# Minibinder variants against a discoidin domain-containing protein

The target was a discoidin domain-containing protein from Leptolyngbyaceae.

Target sequence: MTAGSYSTLTDGNATTGHGTNNGTTEWIEADFGQPKLVSSVTVGGGSIPSWGGVATYLNNRTIRYSNDRVNWTIAVNITGVTDSGATQFKKFTLDSPVSARYWRIFSSGYLATTEFKLE

Starting binder sequence: PTLEEAARPPVGRSARIRWPRRGGDYVDIEIYRTSDDRVQIKFSGPGLPSLSINGAAEYAVDALRRAYAKMQ

Here is the predicted structure of the unmutated complex.
Amino acid sequence: MTAGSYSTLTDGNATTGHGTNNGTTEWIEADFGQPKLVSSVTVGGGSIPSWGGVATYLNNRTIRYSNDRVNWTIAVNITGVTDSGATQFKKFTLDSPVSARYWRIFSSGYLATTEFKLE
Amino acid sequence: PTLEEAARPPVGRSARIRWPRRGGDYVDIEIYRTSDDRVQIKFSGPGLPSLSINGAAEYAVDALRRAYAKMQ
């Protein structure tokens, strides 16, 4: 799971994933340092080979954006992700491009993804 | 410090690691311990957006190992 970052999560490698635990508020956040104009968000669903085949957990999580990390707006309610089998990337095209510095996958519980790409 | 030591700072404190990457750049990793069982891990580097994860402290070492392996 990556947020267009150069770090561990943006390499397009479908075999690696990131997740949170079974906490009550979980998130994966990209900070672009300044507003980034985003037209689409890609997440990765499937079984996570580097975790021994554990399934991703993305449906009903949301993509949110903010410029202050306090006030968040939902851009996408994640649906239609297949959480089993080989990793499948799912792209959500926003109705209109959004410019914001901070972007999250947000969950009130567990979440796991193989990709988090913002373009 | 060892990866295990860096992954477990005292509550309210951070540990920081700089990992070299292929091509001569690097990733800075900050592990901030928010409570006995919670951390925030931030990945950043020159010219790069940061990635942060809010999660359980017991999985911080695991997350760092996966990131390190991916950079090899």
């Amino acid at each position: 799971m990556t947020a267009g970052s150069y770090s561990t999560l943006t390499d397009g490698n479908a075999t690696t994933g990131h997740g949170t635990n079974n906490g009550t508020t979980e998130w994966i956040e990209a900070d672009f340092g300044q507003p980034k104009l985003v037209s689409s968000v890609t997440v990765g669903g499937g079984s996570i080979p580097s975790w021994g085949g554990v399934a991703t957990y993305l449906n009903n999580r949301t993509i949110r954006y903010s410029n202050d990390r306090v006030n968040w707006t939902i851009a996408v309610n994640i649906t239609g992700v297949t959480d089993s089998g080989a990793t499948q990337f799912k792209k959500f095209t926003l109705d209109s491009p959004v410019s914001a510095r901070y972007w999250r996958i947000f969950s009130s519980g567990y979440l796991a993804t193989t990709e988090f790409k913002l373009e | 410090p060892t990866l295990e030591e860096a992954a477990r700072p005292p509550v309210g404190r951070s540990a920081r690691i700089r990992w070299p990457r292929r091509g001569g750049d690097y990733v800075d990793i900050e592990i901030y311990r928010t409570s006995d069982d919670r951390v925030q891990i931030k990945f950043s580097g020159p010219g790069l957006p940061s990635l942060s994860i809010n999660g359980a402290a017991e999985y911080a070492v695991d997350a760092l190992r996966r990131a390190y392996a991916k950079m090899q």

All structures and binding effects were computed rather than measured.

## Strand 4, helix 2 and their surroundings

Ser50Arg+Ala56Asn, both in binder strand 4, weakened predicted binding relative to the start, which remained the working design. Ser50 had formed a backbone hydrogen bond with target Asp31, and Ala56 had grazed target Asn21. The variant could not be placed reliably on the target, and neither mutation could be singled out as the cause.

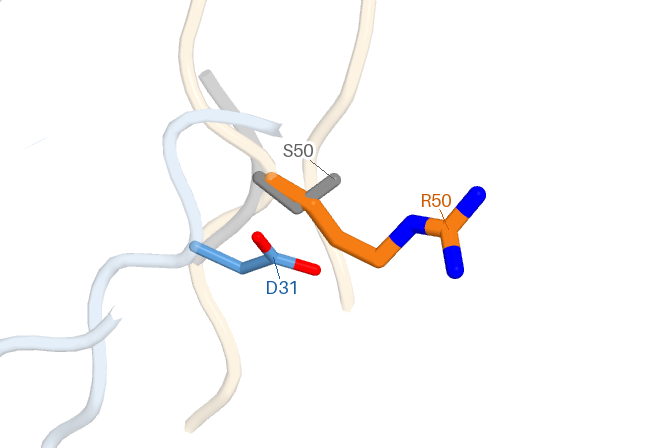
Ser50Arg beside target Asp31, with the old side chain in gray, the new one in orange and the target in blue. These views use one predicted model apiece and draw its polar contacts as dashes; the text counts only contacts that most of the models share.

Arg21Asn+Asn54Gln was predicted to be equivalent to the working design and was not kept. Binder position 21, in strand 1, made no stable contact in either form. In strand 4, Gln54 reproduced the asparagine's hydrogen bond to the target Thr25 backbone and its pairing and packing with target Trp27, suggesting that either amide fitted.

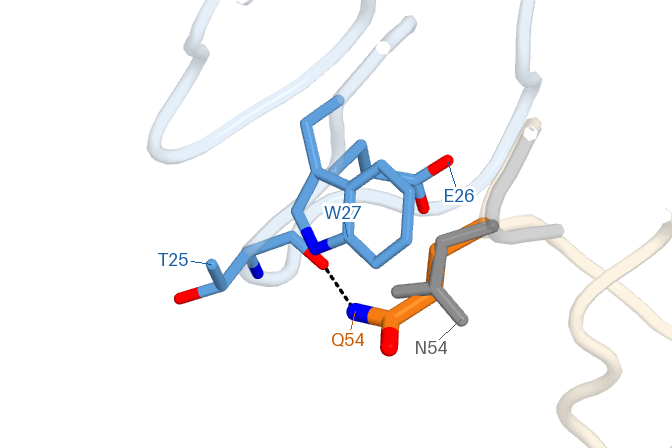
Asn54Gln with target Thr25, Glu26 and Trp27.

With Arg66Met in helix 2, modelled binding stayed level. Arginine had rested against target Trp51, and methionine lay against both Trp51 and target Ser50. This contact apparently did not require a positive charge, and arginine was retained.

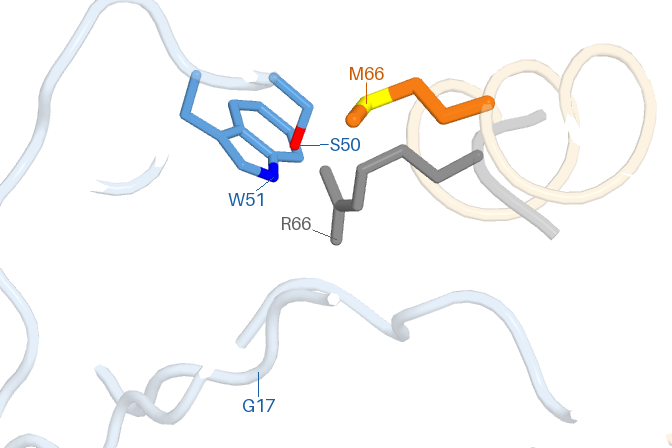
Arg66Met near target Gly17, Ser50 and Trp51.

Asn54Leu+Lys70His sharply reduced predicted affinity and was rejected. No credible pose was obtained. Leucine lacks the amide that can bond to the target Thr25 backbone, while histidine, shorter and mostly neutral, is a poor replacement for the helix 2 lysine that formed a salt bridge with target Asp11. Either loss could have been responsible.

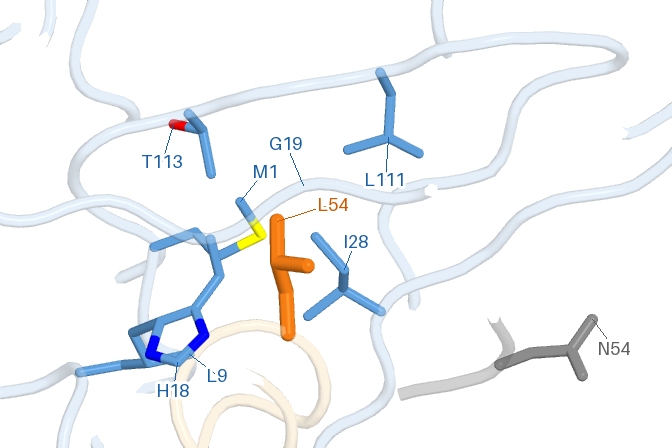
Asn54Leu, with the variant laid onto the earlier design's pose and target residues including His18, Gly19 and Ile28.

Asp25Trp, in strand 2, held predicted binding steady and was not adopted. The aspartate had no lasting partner, whereas tryptophan reached target Met1 in a shifted pose. Contact with the potentially flexible end of the target chain seemed to add little.

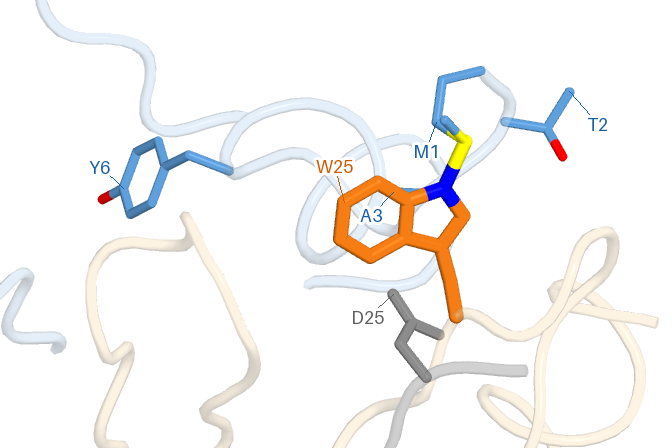
Asp25Trp with target Met1, Thr2, Ala3 and Tyr6.

Ser52Arg, in strand 4, was predicted to bind better and became the working design. Arginine preserved the serine's backbone pairing with target Glu29 and packing against target Trp27, and added salt bridges to target Glu29 and Asp31. Matching this acidic pair probably outweighed any repulsion from target Arg69, which it also touched. Binder Asn54 gained contact with target Glu26 and a further hydrogen bond to the Trp27 backbone.

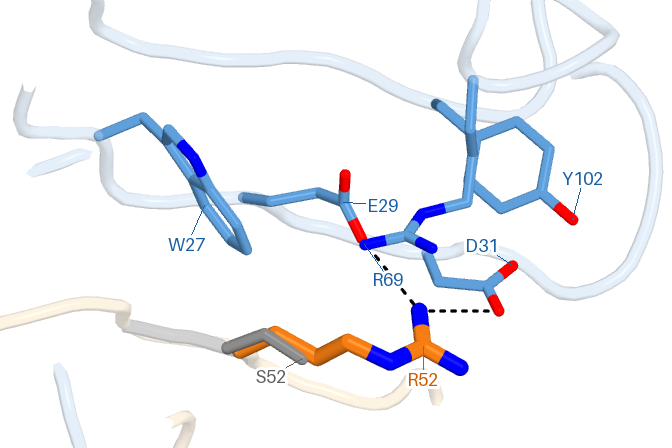
Ser52Arg among target Trp27, Glu29, Asp31, Arg69 and Tyr102.

## The loop and the beginning of strand 4

With Pro49Glu+Ala63Thr, expected binding stayed about the same, and the pair was set aside. Binder Pro49, in the loop, had lain against target Ala3 and Phe32, whereas glutamate met target Met1 and Phe32. Position 63, in helix 2, had no consistent contact either way. The pose moved, removing the added Asn54 contacts and separating binder Phe43 from target Leu9.

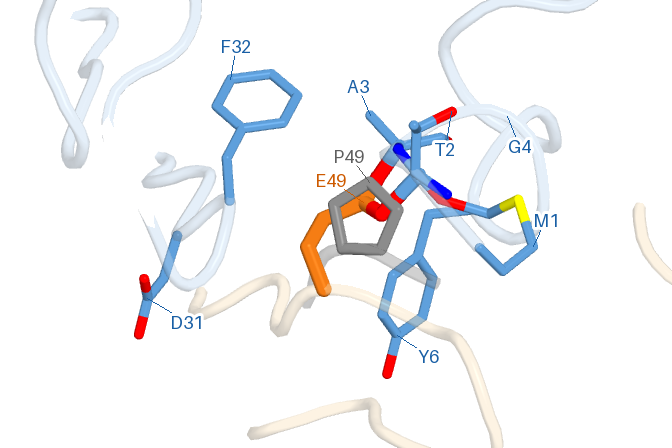
Pro49Glu with target residues including Met1, Ala3 and Phe32.

Pro49Glu alone reduced predicted affinity and was discarded. Glutamate contacted only target Phe32, and the same Phe43 and Asn54 interactions disappeared as the pose shifted. A carboxylate may have been ill suited to this largely nonpolar patch. The comparison implied that Ala63Thr had offset the cost, although the contacts did not show how.

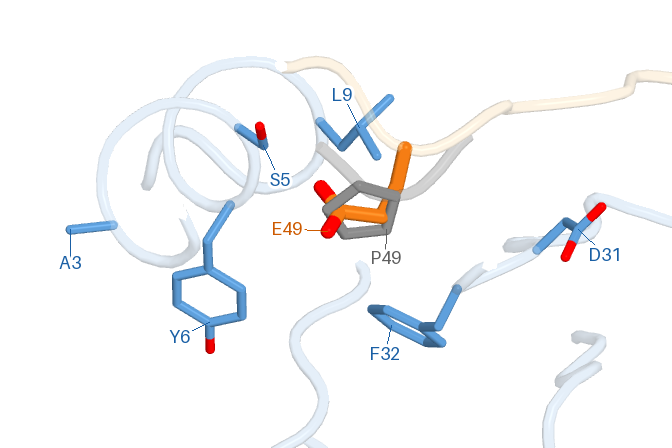
Pro49Glu with target residues including Ala3, Tyr6 and Phe32.

Arg52Gln caused a large deterioration in predicted binding, so arginine stayed. Neutral glutamine could not form the salt bridges to target Glu29 and Asp31, and no dependable pose emerged. Lost charge was probably only part of the explanation, since serine had supported a pose at this position.

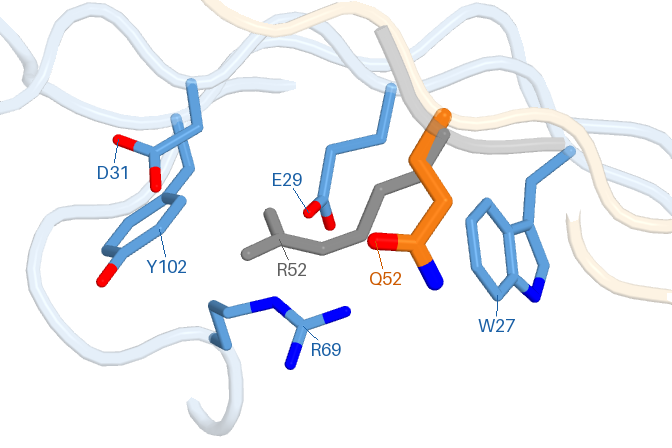
Arg52Gln with target Trp27, Glu29, Asp31, Arg69 and Tyr102.

Pro49Val+Ser50Thr was predicted to outperform the working design, and both mutations were carried forward. Valine kept the contact with target Phe32 and exchanged target Ala3 for Tyr6. Threonine maintained the backbone bond to target Asp31 and also packed against it. Elsewhere, binder Arg66 gained a hydrogen bond to the target Ser50 backbone, while Asn54 lost its added contacts. Both new residues are β-branched and may have favored an extended strand, but their contributions were not separated.

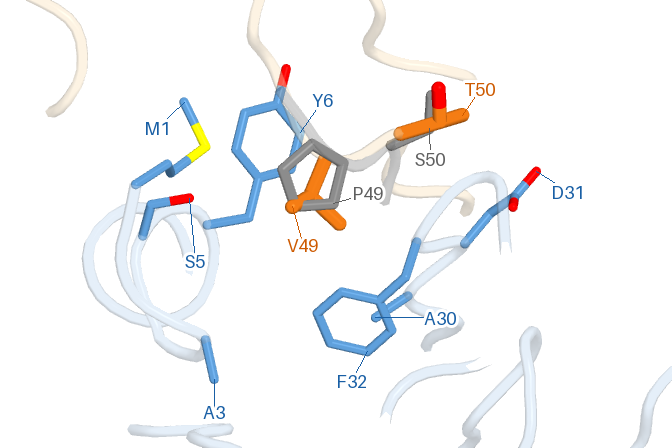
Pro49Val+Ser50Thr with target residues including Tyr6, Ala30, Asp31 and Phe32.

## Along and beside the paired strand

With Ala56Gly, computed binding was essentially unchanged, and alanine remained. The pose shifted, and a glancing contact with target His18 gave way to an equally faint one with target Glu26. The methyl group at this strand 4 position appeared to contribute little.

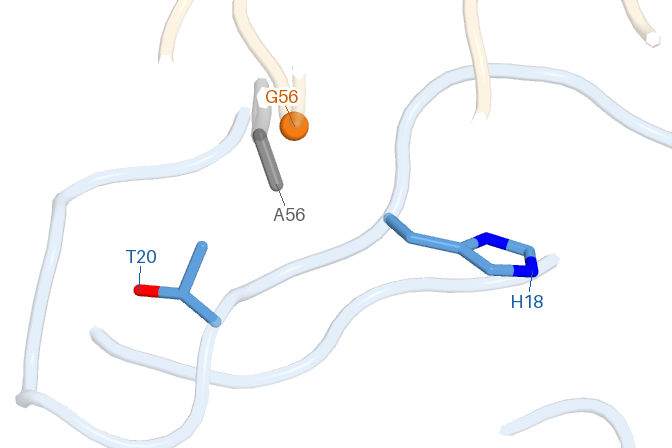
Ala56Gly near target His18 and Thr20.

Leu51Val, also in strand 4, was neutral for predicted affinity and was not retained. Both side chains leaned on target Tyr6 despite a change in pose, suggesting that the smaller hydrophobic residue sufficed.

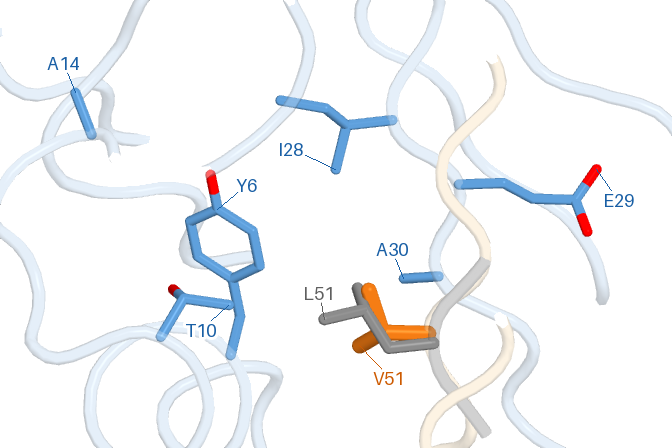
Leu51Val with target residues including Tyr6, Ile28 and Ala30.

Ala63Leu left modelled binding steady and the working design unchanged. Alanine had only brushed target Asn13, and leucine, in an altered pose, only brushed target Gly17. The extra bulk on helix 2 apparently found no close fit.

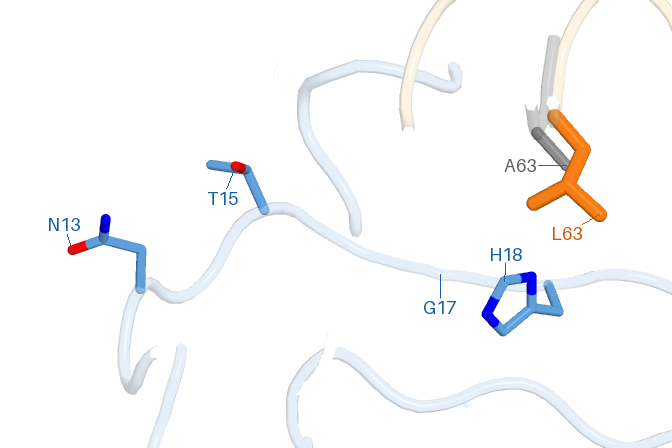
Ala63Leu near target Asn13, Thr15, Gly17 and His18.

Leu48Ile, in the loop, was predicted to match the working design and was dropped. Leucine had no persistent contact, while isoleucine settled against target Ser5 as the binder moved. Such a small polar partner probably offered little hydrophobic surface.

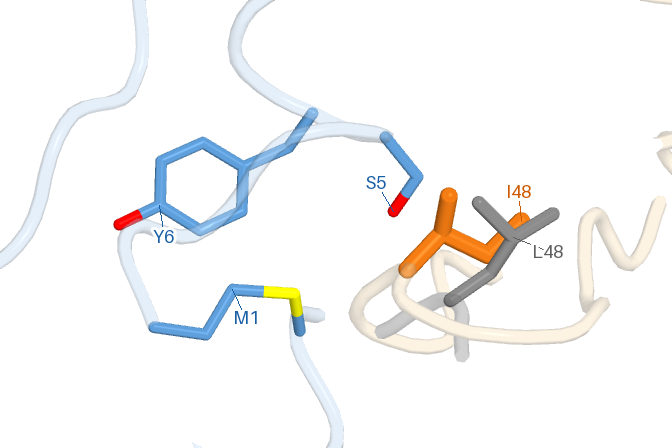
Leu48Ile beside target Met1, Ser5 and Tyr6.

With Gly55Val+Lys70Arg, predicted binding stayed put, and neither mutation was kept. In strand 4, glycine had skimmed target Glu26, whereas valine packed against target His18. In helix 2, arginine contacted target Asn13, giving up the lysine's contact with target Thr8 and salt bridge with Asp11. The pose shifted, and binder Arg66 lost its bond to the target Ser50 backbone. Gains and losses may have cancelled.

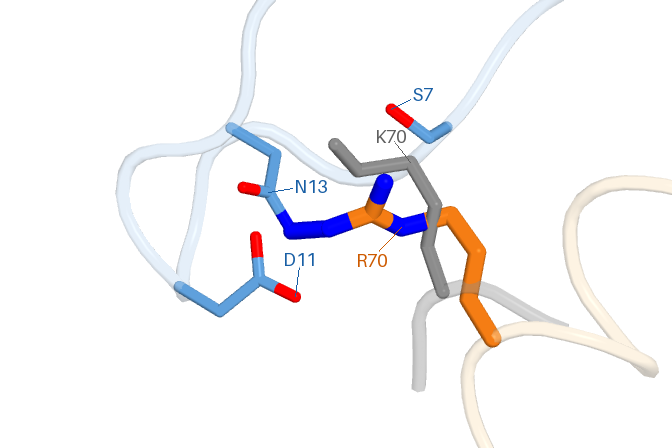
Lys70Arg near target Ser7, Asp11 and Asn13, with the old binder laid onto the new pose.

Arg38Met+Ala67Thr enhanced predicted affinity and became the working design. In strand 3, Arg38 had contacted target Thr24, bonded to the Thr25 backbone and formed a salt bridge with Glu26; methionine only grazed these residues. In helix 2, Thr67 lost the alanine's faint contact with target Leu9. The pose changed, and binder Arg66 lost its bond to the target Ser50 backbone. These losses did not explain the improvement, and neither mutation was tested alone.

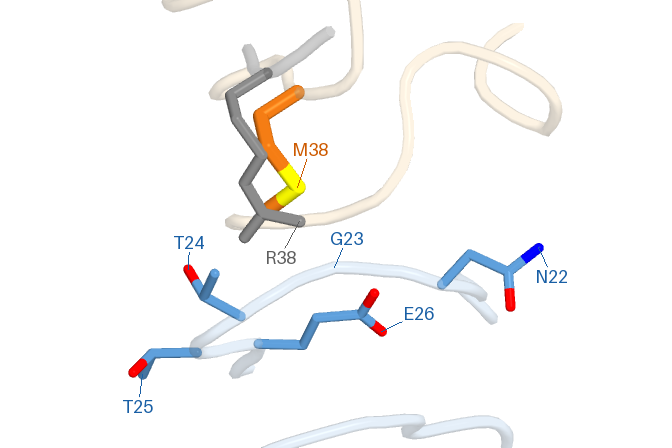
Arg38Met beside target Asn22, Gly23, Thr24, Thr25 and Glu26.

## The whole interface

The best design combined Arg38Met+Pro49Val+Ser50Thr+Ser52Arg+Ala67Thr. It had a confidently modelled interface and was predicted to bind far better than the start.

Final binder sequence: PTLEEAARPPVGRSARIRWPRRGGDYVDIEIYRTSDDMVQIKFSGPGLVTLRINGAAEYAVDALRRTYAKMQ

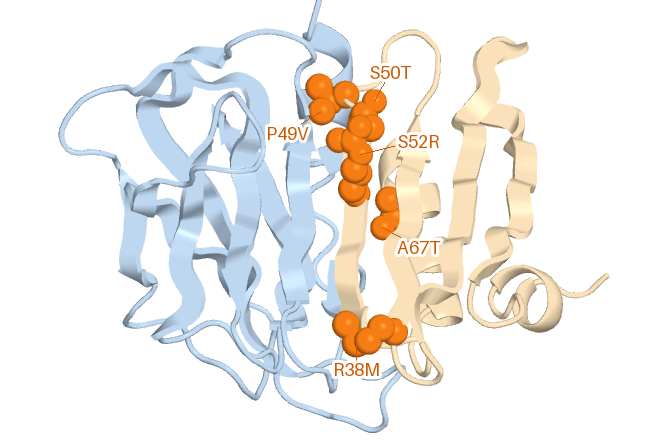
The final complex, with the target in pale blue, the binder in pale orange and side chains differing from the start as orange spheres.

The predictions favored a binder whose strand 4 paired through backbone hydrogen bonds at positions 50, 52 and 54 with target Asp31, Glu29 and Trp27, respectively. The clearest side-chain preference was arginine at 52, reaching both acidic residues. Hydrophobic valine at 49, against target Ala30 and Phe32 in the final complex, was favored together with threonine at 50, and position 54 accepted either asparagine or glutamine.

Helix 2 supplied the other contacts: binder Asp62 lay against target Trp51, Arg66 hydrogen-bonded to target Ser50, and Lys70 formed a salt bridge with target Asp11. Methionine was also tolerated at 66. Met38 and Thr67 were favored as a pair, so the salt bridge to target Glu26 appeared dispensable.

The predictions argued against glutamine at binder position 52, glutamate alone at 49, and the combinations Ser50Arg+Ala56Asn and Asn54Leu+Lys70His. Adding or reshaping hydrophobic side chains at 25, 48, 51 or 63 brought no predicted benefit.